# A nanobody against a Chloroflexota carrier domain

The target is a carrier domain-containing protein from Chloroflexota, possibly a single domain of it, and the binder is a 123-residue nanobody.

Target sequence: MTAKVIEQFILDDLLLGMRQDPIAPDESLISSGILDSLALLRLITFLEERFGIAIEDHEVMQENFETIARMEAFVAAKQPA

Starting design: QVQLQESGGGLVQAGGSLRLSCTTSGLTPGQIALSWFRQAPGEEREFVGAIDLSTGRTDYADSVKGRFTISRDNAKNTFYLQMNSLKTEDTAVYYCAALSLDRSDGGSISLYWGQGTQVTVSS

Numbering runs sequentially along each chain, without an antibody scheme. None of these binders has been made or tested: structures and outcomes alike are computed.

The nanobody starts out lying across the target helix that begins at Ser37. CDR1 meets the helix's start, while CDR2's Arg57 and Asp59 form salt bridges with target Asp36 and Arg42. Framework phenylalanines rest farther along the helix, and CDR3 stretches from target Ile30 to Val60 and Gln62. Each new design modifies the best so far, called the working design.

## CDR3 and the start of the helix

In comparison to the starting design, the binder carrying I109L shows a predicted gain in affinity. This CDR3 side chain keeps target Val60 and Met61 but trades Leu40 for Gln62, and binder Asp52 picks up a hydrogen bond to target Ser37. Moving the side chain's branch point may improve the fit. This becomes the working design.

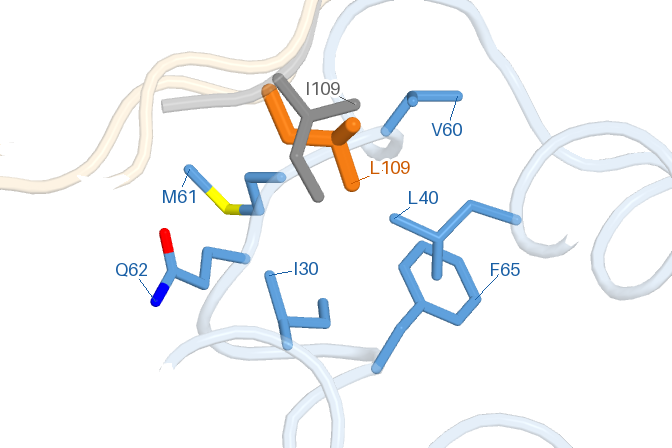
I109L near target Leu40, Val60, Met61 and Gln62, with the old side chain gray, the new one orange and target residues blue. Only one of the repeated predictions is pictured each time, with dashes for its possible hydrogen bonds; some don't hold up in repeat predictions, and the text doesn't count them.

With I32V/D52L, the modelled interaction is reinforced. Binder position 32 only grazes target Ser37 either way. In CDR2, Asp52 sat near the like charge of target Asp36; leucine gives up the Ser37 hydrogen bond but packs against Asp36 and Leu38. Binder Gln31 also gains hydrogen bonds to Ser37. Relief of repulsion is a plausible cause, though the replacements are not separated. Both are kept.

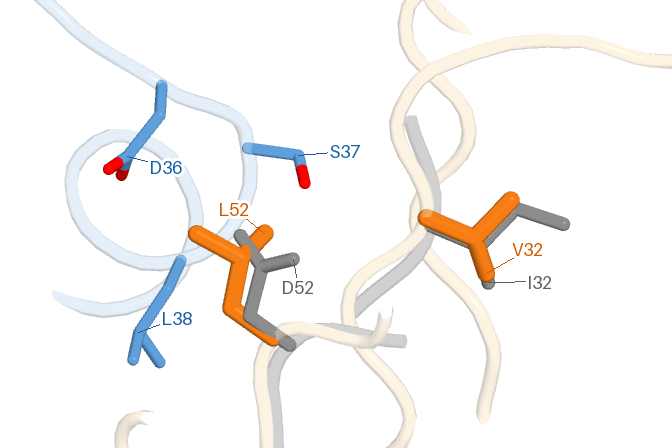
I32V/D52L beside target Asp36, Ser37 and Leu38.

Set against the working design, G106S comes out equivalent in the prediction. The CDR3 glycine's backbone hydrogen bond to target Gln62 disappears, and serine finds no lasting contact. Binder Leu109 touches Gln62 instead, perhaps compensating. Glycine stays.

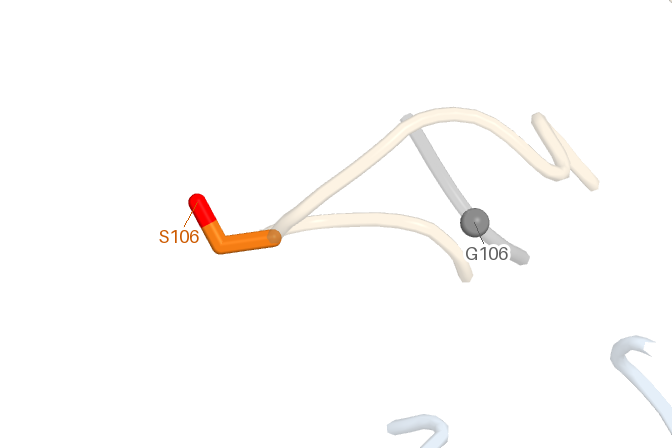
G106S, with the old binder laid onto the new pose and no target residue close enough to draw.

## Facing Leu41 and Val60

The binder carrying A50V shows a large predicted loss of affinity compared with the working design. Alanine, in CDR2, just brushes target Leu38 and Leu41, whereas valine presses against both. More contact is no help here, probably because a branched side chain crowds the helix.

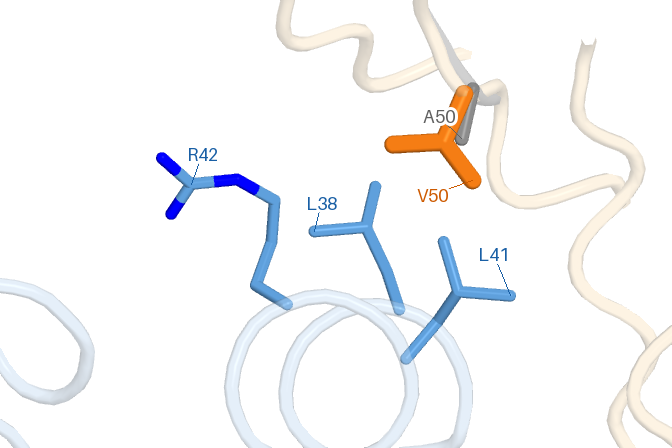
A50V beside target Leu38, Leu41 and Arg42.

L111Y severely undermines the modelled interaction. Leucine, late in CDR3, rests on target Val60; with tyrosine, the binder has no reliable placement. The broad, rigid ring may not fit there, so leucine stays.

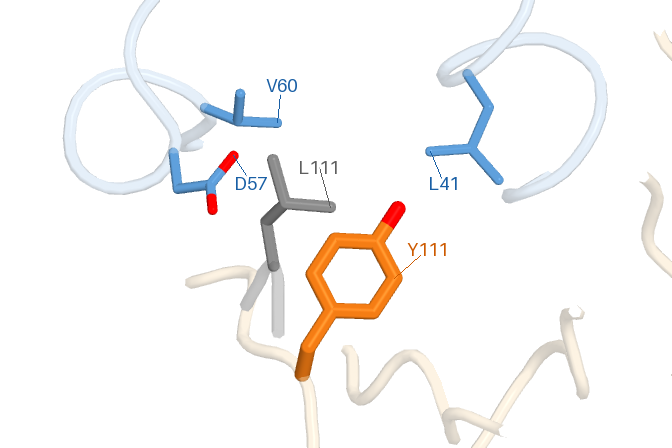
L111Y near target Leu41, Asp57 and Val60.

For G106A, the prediction is level with the working design. Alanine loses the backbone hydrogen bond to target Gln62 and only skims that residue, while binder Gln31 rearranges its bonding to target Ser37. As with serine, the Gln62 bond appears dispensable. The replacement is not kept.

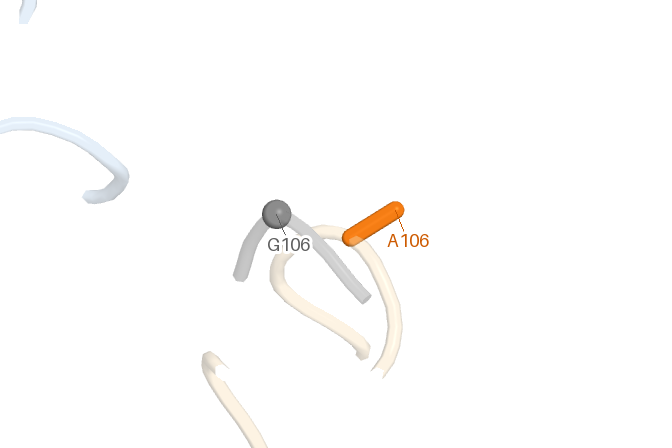
G106A, with no target residue near enough to be drawn.

Relative to the working design, D59E/L111Y shows a steep drop in predicted affinity. Binder Asp59 had a salt bridge to target Arg42, and Leu111 lay against target Val60, but the new complex is too uncertain to read. Tyrosine alone was already damaging, so this says little about the longer acid.

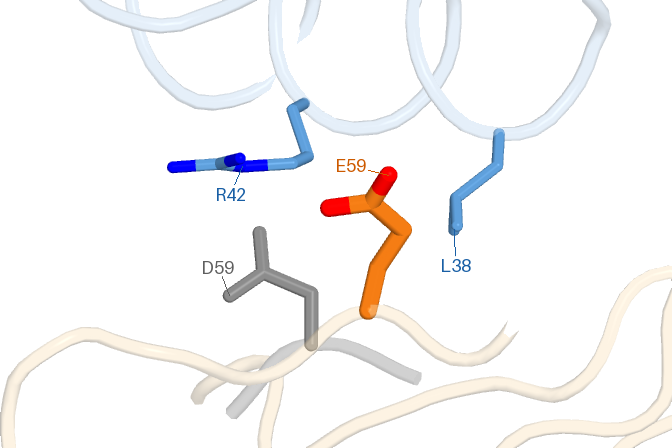
D59E beside target Leu38 and Arg42.

With A50I/L111K, the computed interaction is badly weakened, and again no dependable pose emerges. The original residues touched target Leu38 and Leu41, lightly, and Val60, respectively. Given the valine result, crowding at binder position 50 could suffice, leaving lysine's effect unknown.

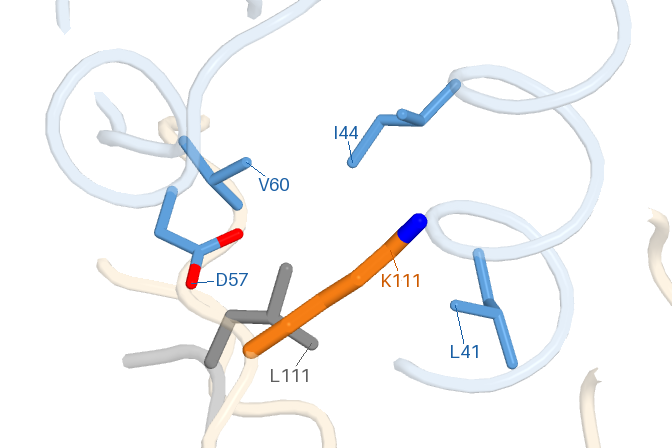
L111K laid onto the earlier design's pose, near target Leu41, Ile44, Asp57 and Val60.

S35W is predicted to be far worse than the working design. The small serine at the end of CDR1 just reaches target Leu41, and tryptophan leaves the binder without a trustworthy pose. There is probably no room for its bulk.

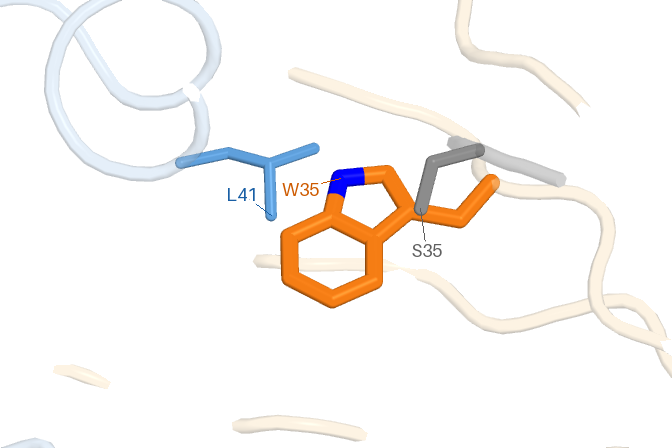
S35W next to target Leu41.

The binder carrying S35I/R103E shows a large loss of predicted affinity. Isoleucine packs against target Leu41, as binder Phe47 now does too. In CDR3, however, glutamate cannot donate the hydrogen bonds that Arg103 made to the backbone of target Ile30 and Leu35. Crowding, lost bonds or both may be responsible, and neither replacement is kept.

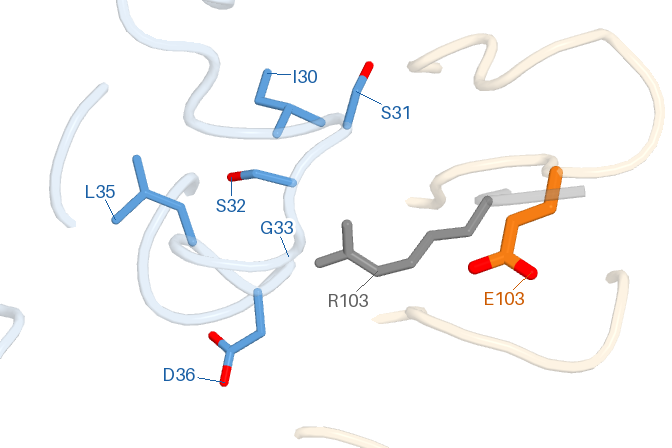
R103E by the target loop containing Ile30, Leu35 and Asp36.

## Around Asp36 and Ser37

R57V/S108K undermines the modelled interaction. Binder Arg57 paired with target Asp36 and leaned on Leu38; valine loses the salt bridge and scarcely reaches Leu38. In CDR3, lysine grazes target Gln62 just as serine did. The missing charge pair is the likelier cause, though it is not isolated. The working design stands.

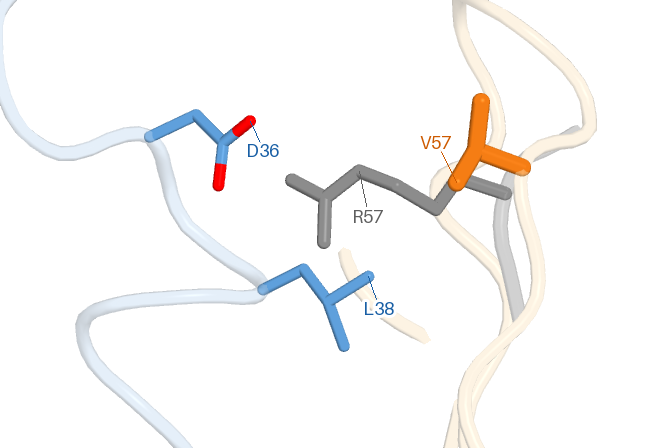
R57V beside target Asp36 and Leu38.

Against the working design, Q31N is computed to be about equal. The shorter CDR1 amide still touches target Asp36 and keeps its hydrogen bonds to Ser37, exchanging some packing on that serine for further hydrogen bonding. Either length seems to serve, and glutamine stays.

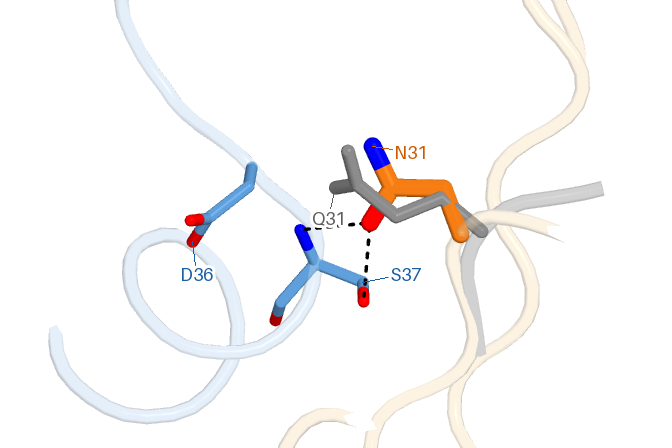
Q31N beside target Asp36 and Ser37.

The binder carrying V32T shows essentially no change in predicted affinity. Threonine resembles valine in shape, and both make only glancing contact with target Ser37. The added hydroxyl finds no target partner, and valine is retained.

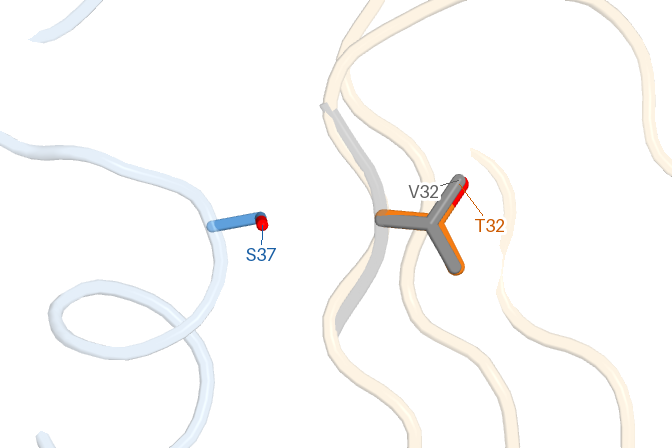
V32T near target Ser37.

## The rim of the interface

Through G107N, the predicted interaction is strengthened. The CDR3 glycine hardly touched target Ile30 and Gln62, whereas asparagine packs against both and against Ser31. Binder Leu109 regains target Leu40, although Leu111 eases off Val60. The new side chain appears to fill an open space, and it joins the working design.

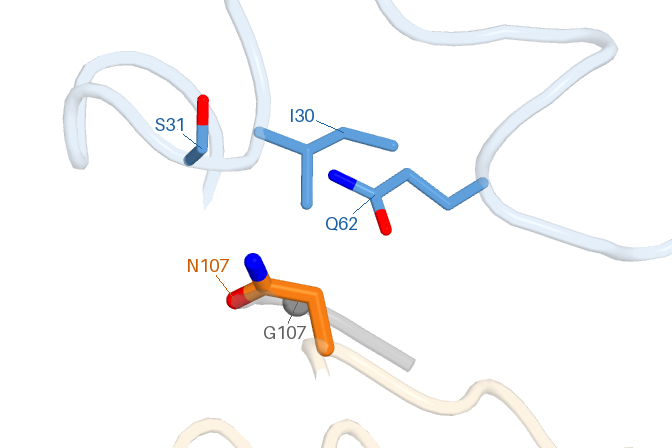
G107N among target Ile30, Ser31 and Gln62.

Q31D/L111R is predicted to be better than the working design. Binder Leu111 had only slight contact with target Asp57 and Val60. Arginine forms a salt bridge with Asp57, bonds to the Ile55 backbone and packs on Val60, suggesting that a flexible, charged side chain can fit where tyrosine could not. Binder Asp31 hydrogen-bonds to target Ser37 despite neighboring Asp36, and the backbone bond from position 31 passes to binder Val32. The replacements share the credit, and both carry forward.

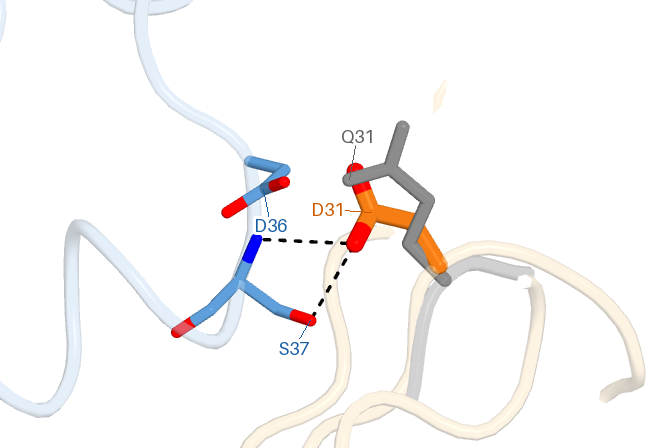
Q31D beside target Asp36 and Ser37.

Compared with this working design, R57N/R111S shows a loss of predicted affinity. Asparagine drops the salt bridge to target Asp36 and only brushes Leu38. Serine still touches target Asp57 and Val60, but lacks the salt bridge and the bond to Ile55. Either loss could matter, so both arginines stay.

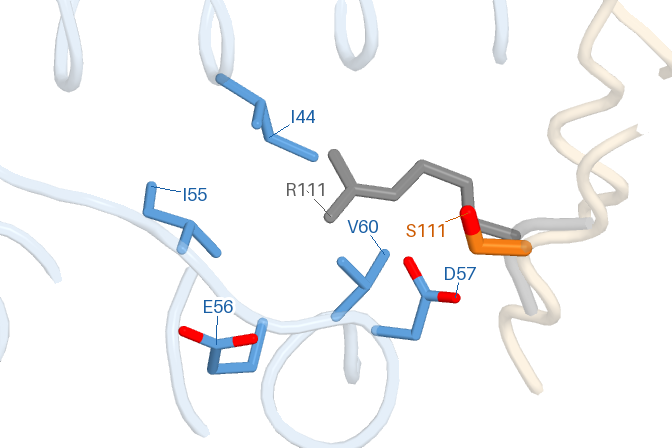
R111S near target Ile55, Asp57 and Val60.

With L52H, the modelled interaction is about as strong as before. Histidine keeps leucine's packing on target Asp36 and Leu38 and adds a hydrogen bond to Ser37, while binder Asn107 loses touch with target Ser31. The position seems to accept polar as well as greasy side chains. Leucine remains.

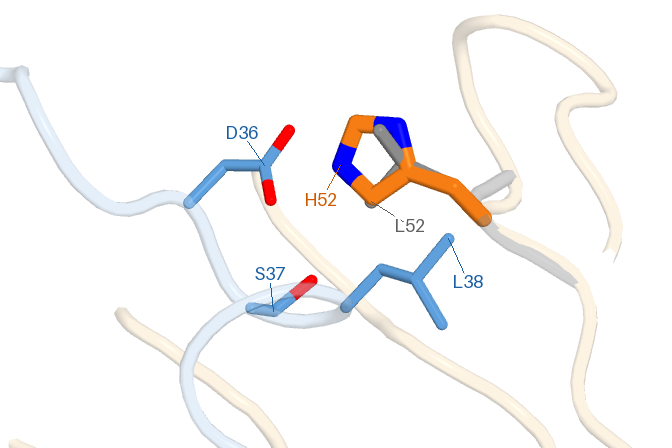
L52H beside target Asp36, Ser37 and Leu38.

D31G/R103P comes out worse than the working design in the prediction. Glycine offers only a backbone hydrogen bond to target Ser37, and proline cannot reproduce arginine's bonds to the target's Ile30 and Leu35 backbone. Binder Val32, Asn107 and Leu109 also lose contacts. The interface seems to loosen, with neither replacement singled out, and both are dropped.

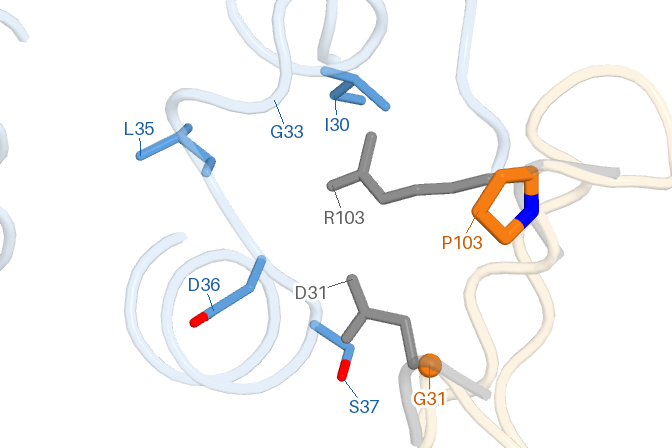
D31G/R103P near target Ile30, Leu35, Asp36 and Ser37.

## What this target wants

The best design carries Q31D/I32V/D52L/G107N/I109L/L111R. It is predicted to bind far better than the starting design, with a confidently modelled interface.

Final design: QVQLQESGGGLVQAGGSLRLSCTTSGLTPGDVALSWFRQAPGEEREFVGAILLSTGRTDYADSVKGRFTISRDNAKNTFYLQMNSLKTEDTAVYYCAALSLDRSDGNSLSRYWGQGTQVTVSS

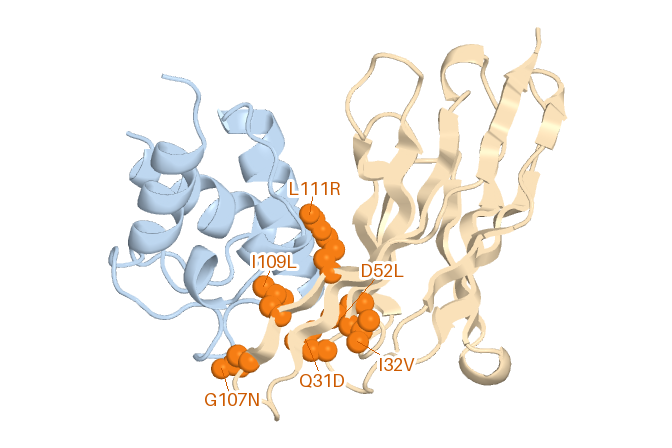
The final complex, with the target pale blue, the binder pale orange and side chains that differ from the start as orange spheres.

The predictions favor a hydrophobic center, with binder Phe37, Leu99, Leu101 and Leu109 covering target Leu41, Leu40, Ile30, Val60 and Met61. Of these, only position 109 was varied, and leucine is preferred to isoleucine.

Around that center, they favor matched polar partners: binder Arg57 for target Asp36, Arg111 for target Asp57 and Arg103 for the backbone of the Ile30 loop, although each was changed only alongside another replacement. Binder Asp59 pairs with target Arg42, and Trp113 bonds to target Asp57. Asparagine suits binder position 107, leucine or histidine suits 52, and a hydrogen-bonding side chain at 31 complements target Ser37. Positions 32 and 106 tolerate the modest changes tried.

The predictions argue against enlarging binder Ser35 or Ala50, which both face target Leu41, and against tyrosine at 111. More tentatively, they discourage an acid at 52 and removal of the arginines around the rim.